Side-chain replacements in a minibinder against a DUF1491 domain-containing protein

Target, a DUF1491 domain-containing protein: MTARITSALFVAQLTRRVFADGSFAAVERKGAEAAGAIFIVTRTRMGEVKLFSPAIQALAGDDGERRFMAEIIADDATLSLRWEREARFDPDFWVVEIETDAPERYLLIAED

Starting binder, a helical design of 64 residues: MTDEEIEKMDIEELQAQLLKVSRKISPERKEEIMKEAKKSGAANGDEEGFKKLLKYLVKEVEEQ

The two are predicted to dock like this:
Amino acid sequence: MTARITSALFVAQLTRRVFADGSFAAVERKGAEAAGAIFIVTRTRMGEVKLFSPAIQALAGDDGERRFMAEIIADDATLSLRWEREARFDPDFWVVEIETDAPERYLLIAED
Amino acid sequence: MTDEEIEKMDIEELQAQLLKVSRKISPERKEEIMKEAKKSGAANGDEEGFKKLLKYLVKEVEEQ
């Protein structure tokens, strides 16, 4: 059994890396410390928004690394509806916003 | 926002305020500030560094 770091630790390490690179990150929604699902919103300097959701378990691997899938999101209003929908499924999720032009610098992104 | 209010913030609140306040600063000026913060160690990811950075950003916004 490969131990995975907690959601809280992953988020803390991620935000630390972003600030160390000279950019900004924040926890927009705090989830369950141990295993809350983690959603990442990225914004470019020009304002372009992308959403990254947890990869399904089959794609997550057994190496303890968290992998993400890009979701198609039209705008911020769509993000709000996405959170409402997720909260109906499981309200204990995290939302972290990161200012970056290059999400792949910080996230392991799984291919469709 | 006062220095005393900033000193009482925890890491999560500091990060949220940093992101919020930074959006009020031009991208070019923000880049300059963050380069200086990296050299001085203020962007190390600890509370004390973030408090210093947030105080600086708030002052920058007030001067605009």
């Amino acid at each position: 059994m490969t131990a995975r770091i907690t959601s809280a630790l992953f988020v803390a390490q991620l935000t630390r890396r972003v600030f160390a690179d000279g950019s900004f990150a924040a926890v927009e929604r705090k989830g369950a410390e141990a295993a809350g699902a983690i959603f990442i919103v990225t914004r470019t300097r020009m304002g372009e928004v992308k959403l990254f959701s947890p990869a399904i378990q089959a794609l997550a691997g057994d190496d303890g690394e968290r992998r993400f899938m890009a979701e198609i999101i039209a705008d911020d209003a769509t993000l709000s509806l996405r959170w409402e929908r997720e909260a109906r499924f499981d309200p204990d999720f995290w939302v972290v916003e990161i200012e970056t032009d290059a999400p792949e610098r910080y996230l392991l992104i799984a291919e469709d | 926002m006062t220095d005393e209010e900033i000193e009482k913030m925890d890491i999560e609140e500091l990060q949220a305020q940093l992101l919020k306040v930074s959006r009020k600063i031009s991208p070019e000026r923000k880049e300059e500030i963050m380069k200086e913060a990296k050299k001085s160690g203020a962007a190390n990811g600890d509370e004390e560094g973030f408090k210093k950075l947030l105080k600086y950003l708030v002052k920058e916004v007030e001067e605009q």

The site on the target includes a helix bearing Thr15, Phe19 and Ala20, a loop at Gly22, and a strand running from Phe24 to Glu28. The target's charged Lys30, Arg43, Glu97 and Glu99 also belong to it.

All structures and effects on binding described here come from computational prediction, and none has been measured. Each variant is made from the best design so far and compared with it, and replacements always refer to the binder.

1. Should L57W be avoided? Binder Leu57, in helix 4, rests against target Phe24. Prediction: Yes, binding drops sharply. The variant cannot be placed on the target with confidence, possibly because tryptophan is too large for the space that leucine fills.

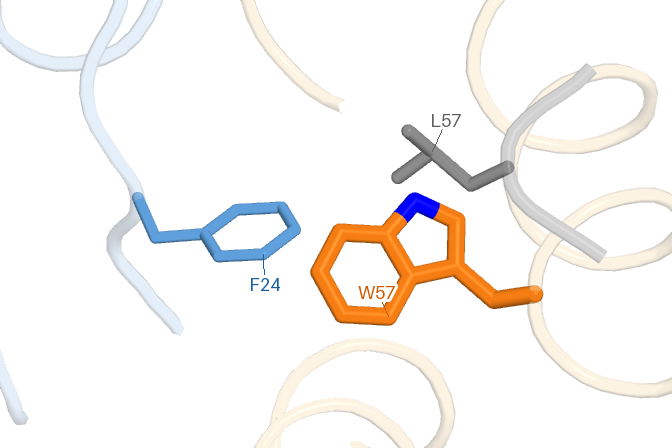
L57W beside target Phe24, with the old side chain in gray, the new one in orange and the target in blue. Here and below, any dashes link polar atoms that lie close in one sampled model; some don't hold up in repeat predictions, and the text doesn't count them.

2. Is binding impaired by Q15M? Binder Gln15, in helix 2, hydrogen-bonds to target Thr15 and lies against target Phe19 and Ala26. Prediction: No, it is roughly preserved. Methionine touches target Thr15 and Phe19, so nonpolar contact may make up for the missing hydrogen bond. With no clear gain, glutamine stays.

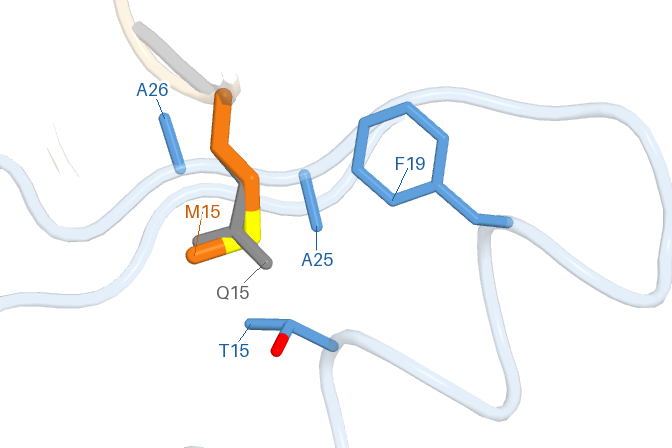
Q15M with target Thr15, Phe19, Ala25 and Ala26.

3. Would one expect E12K+R23Q to bind less well than the best design so far? In binder helix 2, Glu12 forms a salt bridge with target Lys30, and Arg23 pairs with target Glu97 while lying near the like charge of target Arg43. Prediction: Yes, much weaker binding is expected. No reliable complex emerges. Losing the charge pairs is a plausible cause, though the replacements cannot be judged separately.

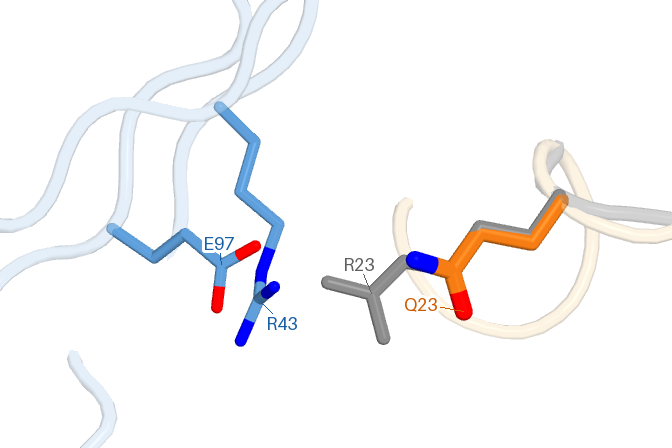
R23Q overlaid on the earlier pose, with target Arg43 and Glu97.

4. In which direction does L19M push binding? Binder Leu19, in helix 2, contacts target Phe24, Ala26 and Glu97. Prediction: Upward. Methionine keeps these neighbours and adds target Ala25, perhaps because its flexible, unbranched chain fits better along the strand. Binder Arg23 gains a salt bridge to target Glu99 and binder Lys38 meets target Asp21, while binder Leu57 leaves target Phe24. L19M is carried forward.

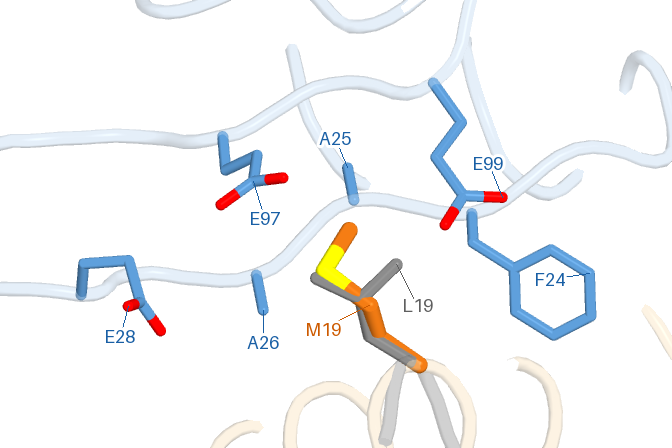
L19M with target Phe24, Ala25, Ala26 and Glu97.

5. Can I order M19K+K38I+F50L without worrying about losing binding? Binder Met19 covers target Phe24 to Ala26 and Glu97, binder Lys38 in helix 3 touches target Asp21, and binder Phe50 in helix 4 meets target Phe19. Prediction: No, binding likely falls a long way. Lysine forms salt bridges with target Glu28 and Glu97, isoleucine touches target Gly22, and leucine stays on target Phe19. The new charge pairs may not repay the lost strand packing and the broken bridge from binder Arg23 to target Glu99, but no single replacement can be blamed.

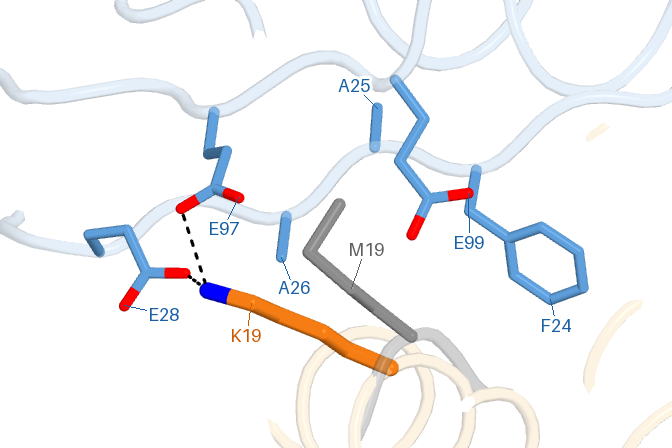
M19K with target Phe24 to Ala26, Glu28, Glu97 and Glu99.

6. Gain, loss or no change from E12Q? Binder Glu12 is paired with target Lys30. Prediction: Loss. Glutamine instead leans on target Val27 and hydrogen-bonds to its backbone. In this design, that seems an incomplete substitute for the salt bridge.

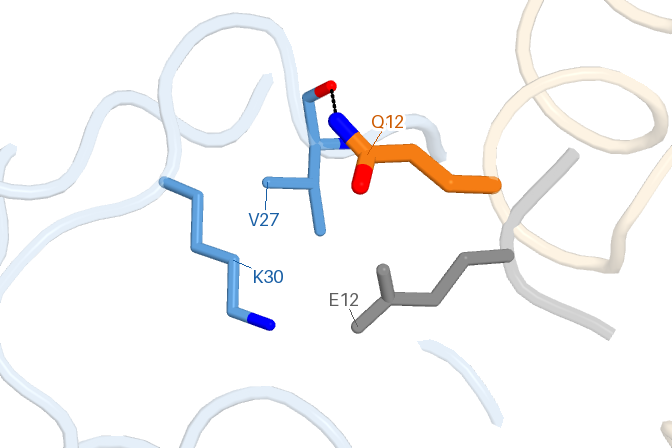
E12Q with target Val27 and Lys30.

7. Should Q15F+A43E be avoided? Binder Gln15 hydrogen-bonds to target Thr15 and touches target Phe19, while Ala43, in a binder loop, grazes target Phe19 and Ala20. Prediction: Yes, binding drops steeply. Phenylalanine contacts target Thr15 and Phe19 without the hydrogen bond, and glutamate finds no lasting partner. Since methionine was tolerated at binder position 15, the ring's bulk or the new loop charge is a likelier cause than the lost bond.

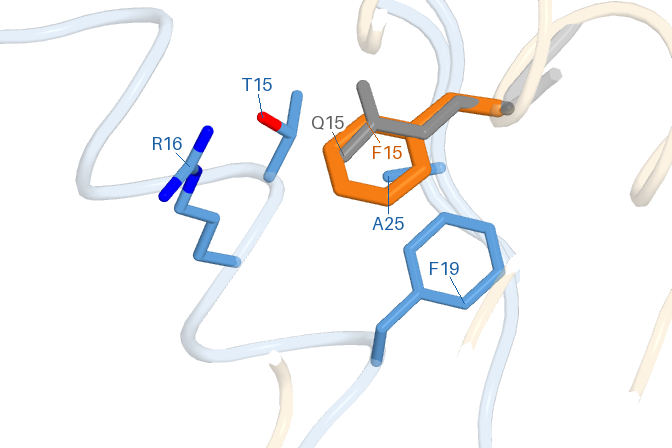
Q15F with target Thr15, Arg16, Phe19 and Ala25.

8. Is binding impaired by A16S+M19R+M34V? Binder Ala16 in helix 2 brushes target Ala26, binder Met19 lies along the target strand, and binder Met34 in helix 3 touches target Gly22 and Phe24. Prediction: Yes, severely. There is no dependable pose to inspect. Trading the methionines for a charged residue and a short, branched one may strip away the packing around target Phe24.

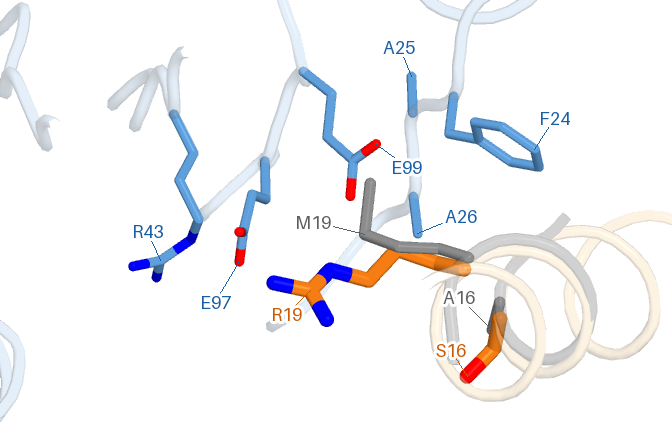
M19R and A16S overlaid on the earlier pose, with target Phe24 to Ala26, Arg43, Glu97 and Glu99.

9. Would one expect A16I+A43L+F50L to bind less well than the best design so far? Binder Ala16 just reaches target Ala26, binder Ala43 skims target Phe19 and Ala20, and binder Phe50 sits against target Phe19. Prediction: No, better binding is expected. Both leucines contact target Phe19, while isoleucine only grazes target Ala26 and Val27. Binder Gln15 regains target Ala26 and binder Leu57 regains target Phe24, although binder Lys38 loosens from target Asp21. A closer nonpolar fit may explain the gain, and all three replacements are carried forward together.

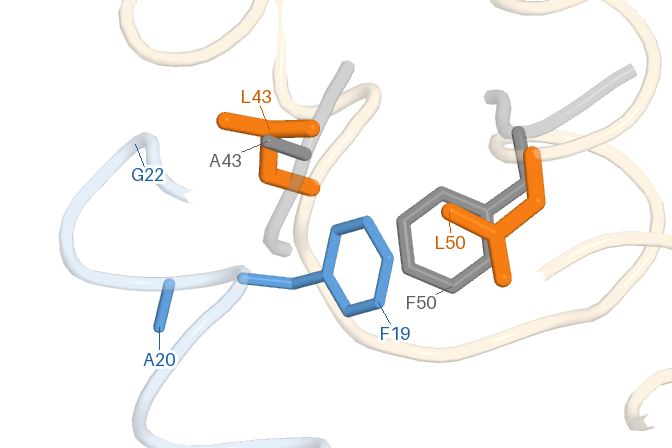
A43L and F50L with target Phe19, Ala20 and Gly22.

10. In which direction does Q15W+R23E push binding? Binder Gln15 touches target Phe19 and Ala26 and hydrogen-bonds to the target's Thr15 and Val27 backbone. Binder Arg23 pairs with target Glu97 and Glu99, near target Arg43. Prediction: Steeply downward. No convincing complex forms. Glutamate would probably be repelled by the acidic pair, and tryptophan may crowd its site.

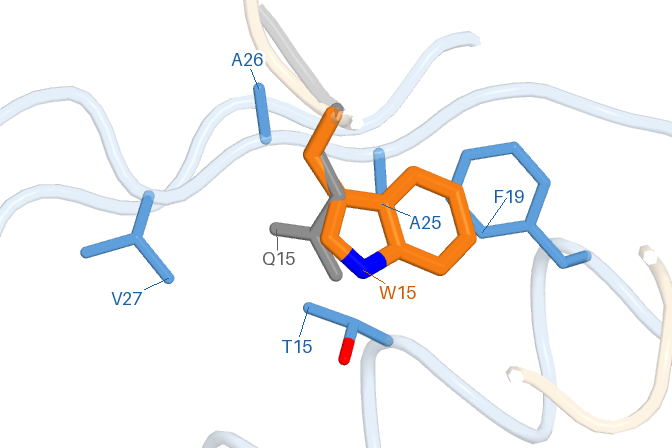
Q15W overlaid on the earlier pose, with target Thr15, Phe19, Ala26 and Val27.

11. Can I order E12D+Q15F+S22V without risking binding? Binder Glu12 pairs with target Lys30, binder Gln15 spans the target's helix and strand, and binder Ser22 in helix 2 touches target Phe24. Prediction: No, a large drop is likely. The binder's placement is too uncertain for contacts to explain why. An aromatic residue at binder position 15 again accompanies a loss, though always alongside other replacements.

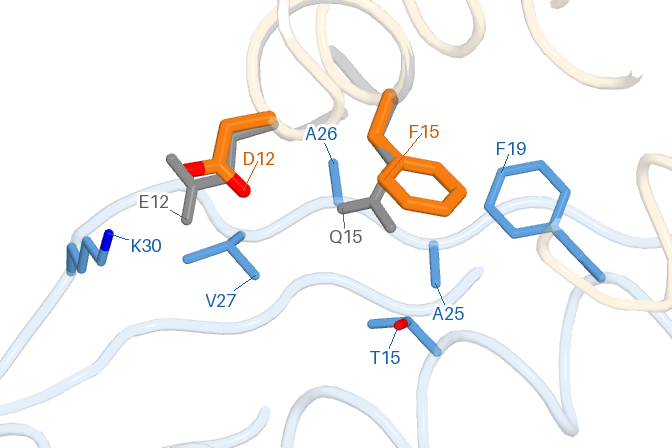
Q15F and E12D overlaid on the earlier pose, with target Thr15, Phe19, Val27 and Lys30.

12. Gain, loss or no change from E12H+M19H+L57H? Binder Glu12 pairs with target Lys30, binder Met19 covers target Phe24 to Ala26, Glu97 and Glu99, and binder Leu57 meets target Phe24. Prediction: A large loss. Binder His12 touches target Lys30 without a salt bridge and hydrogen-bonds to target Glu33. Binder His19 shifts to target Ala26 through Glu28 and hydrogen-bonds to target Glu97, while binder His57 stays on target Phe24. Binder Gln15 loses target Thr15, Phe19 and Ala26, suggesting that helix 2 slips into a poorer position.

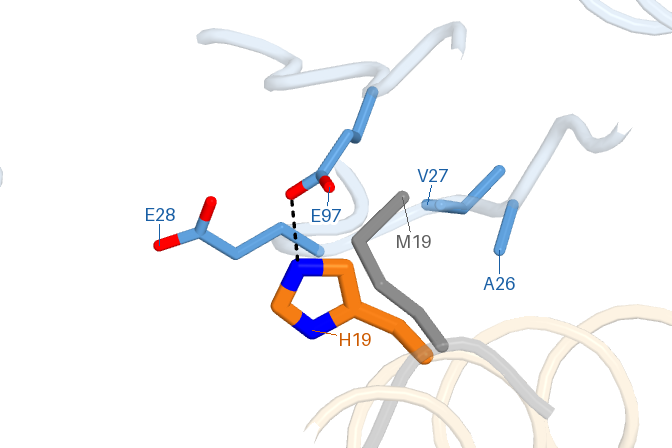
M19H, with the old binder overlaid on the new pose, beside target Ala26 to Glu28 and Glu97.

13. Should P27E be avoided? Binder Pro27, in helix 3, has no lasting contact with the target. Prediction: Yes, binding drops greatly. No trustworthy pose is found, and the contacts offer no explanation. Proline may help set the angle between the binder's helices.

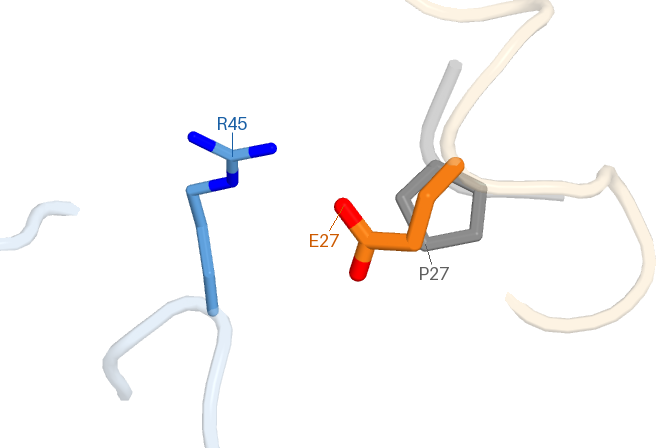
P27E overlaid on the earlier pose, with target Arg45.

14. Is binding impaired by L18S+K38R? Binder Leu18, in helix 2, touches target Phe19 and Phe24, while binder Lys38 only brushes target Ala20 and Asp21. Prediction: Not at all, it is enhanced. Serine retains target Phe24, and arginine hydrogen-bonds to the backbone of target Ala20. Binder Leu53 takes over from binder Leu43 on target Phe19, and binder Lys30 loses its salt bridge to target Glu99. The new hydrogen bond or the repacking could account for the gain. Both replacements are carried forward.

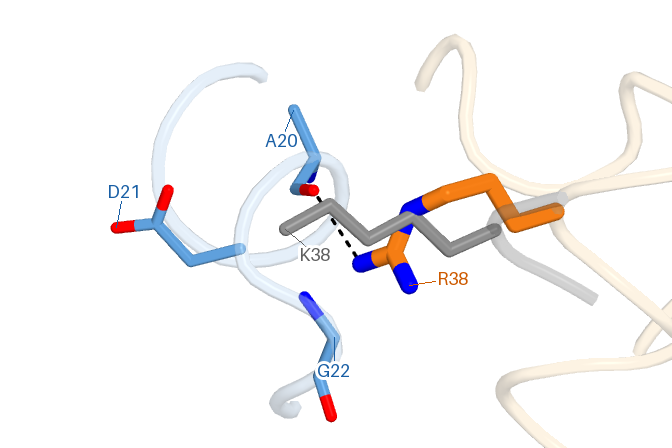
K38R with target Ala20, Asp21 and Gly22.

15. Would one expect R38L+L57I to bind less well than the best design so far? Binder Arg38 bonds to the backbone of target Ala20, and binder Leu57 rests on target Phe24. Prediction: Yes, weaker binding is expected. The new leucine touches target Ala20 and Gly22, but its side chain cannot donate a hydrogen bond, and isoleucine makes no consistent target contact. Either loss may outweigh the contacts gained elsewhere.

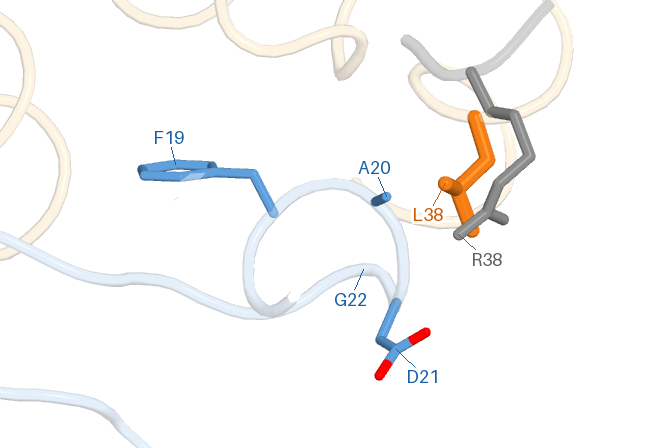
R38L with target Phe19, Ala20, Asp21 and Gly22.

16. In which direction does P27E push binding now that the binder carries Ser18 and Arg38? Binder Pro27 still has no regular partner on the target. Prediction: Far downward. The pose is again unresolved, which supports the idea that proline matters through the binder's own shape.

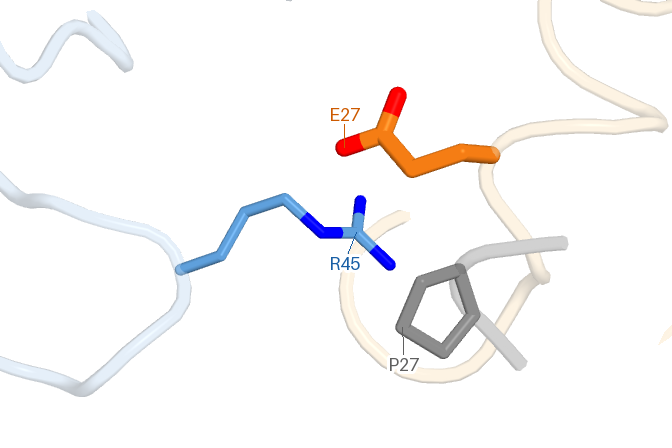
P27E with target Arg45.

17. Can I order I11L+E12Q without worrying about losing binding? Binder Ile11, in helix 2, makes no persistent target contact, and binder Glu12 pairs with target Lys30. Prediction: Yes, binding should hold about steady. Leucine also finds no partner. Glutamine bonds to the backbone of target Val27, as in variant 6, but here it also touches target Lys30. That contact, I11L or the intervening replacements may offset the lost salt bridge. Neither replacement is kept.

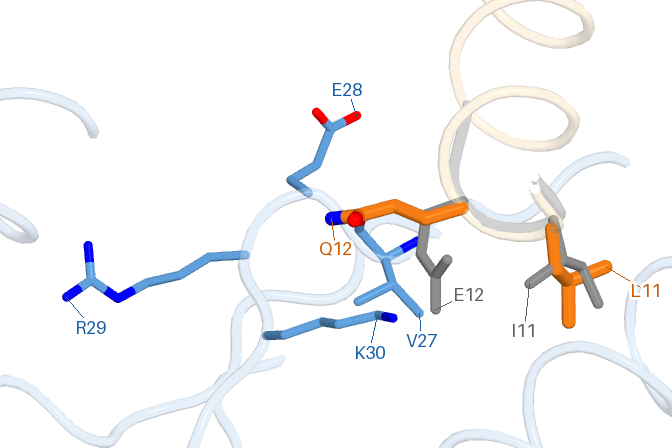
E12Q and I11L with target Val27, Glu28, Arg29 and Lys30.

18. Gain, loss or no change from S22D? Binder Ser22 lies against target Phe24. Prediction: Essentially no change. Aspartate keeps that contact and pairs with target Arg45, but it also sits near target Glu99, which loses its contacts with binder Met19 and Arg23. Attraction and repulsion may cancel, and serine stays.

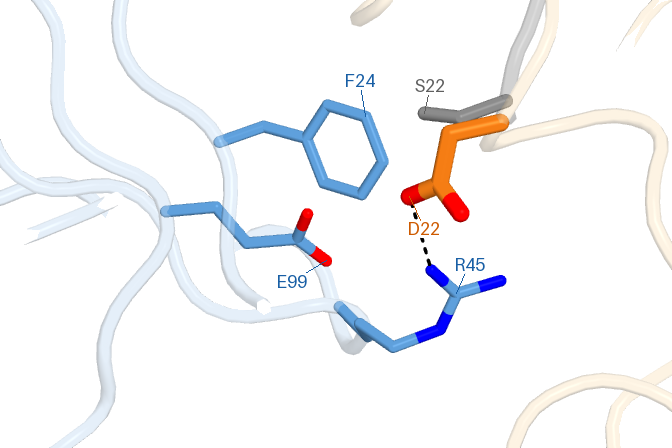
S22D with target Phe24, Arg45 and Glu99.

The best design overall is variant 14, which carries A16I+L18S+L19M+K38R+A43L+F50L. Its interface is modelled with confidence, and it is predicted to bind far better than the starting binder.

Final binder: MTDEEIEKMDIEELQIQSMKVSRKISPERKEEIMKEARKSGALNGDEEGLKKLLKYLVKEVEEQ

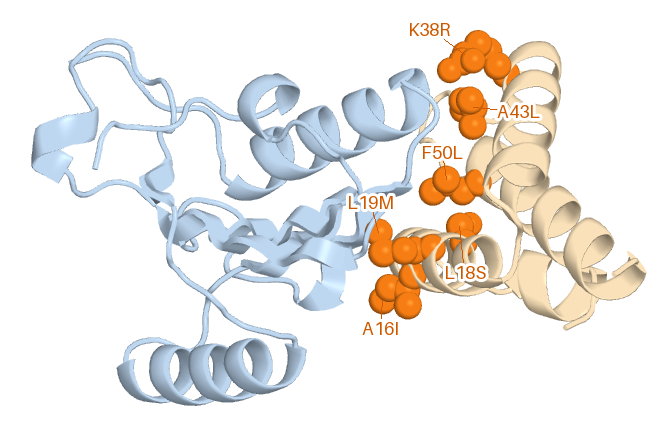
The final complex, with the target in pale blue, the binder in pale orange and the side chains that differ from the start as orange spheres.

The predictions favor a largely nonpolar cover over target Phe19, Phe24 and the adjoining strand. Methionine at binder position 19 is the only replacement that brings a gain on its own. Binder Met34 and Leu57 meet target Phe24, helped by binder Lys30 and the small Ser18 and Ser22, while binder Leu50 and Leu53 cover target Phe19. Glutamine or methionine suits binder position 15.

Around this patch, the predictions favor binder Arg23 facing target Glu97 and Glu99, and binder Arg38 reaching the backbone of target Ala20, although neither position is varied alone. Glutamate is the safer choice at binder position 12, opposite target Lys30, but its advantage depends on context.

The clearest things to avoid in the binder are tryptophan at position 57 and glutamate in place of Pro27. With less certainty, because the evidence comes from combined replacements, the predictions also disfavor aromatic residues at position 15, lysine, arginine or histidine at position 19, and giving up the positive charge at position 23.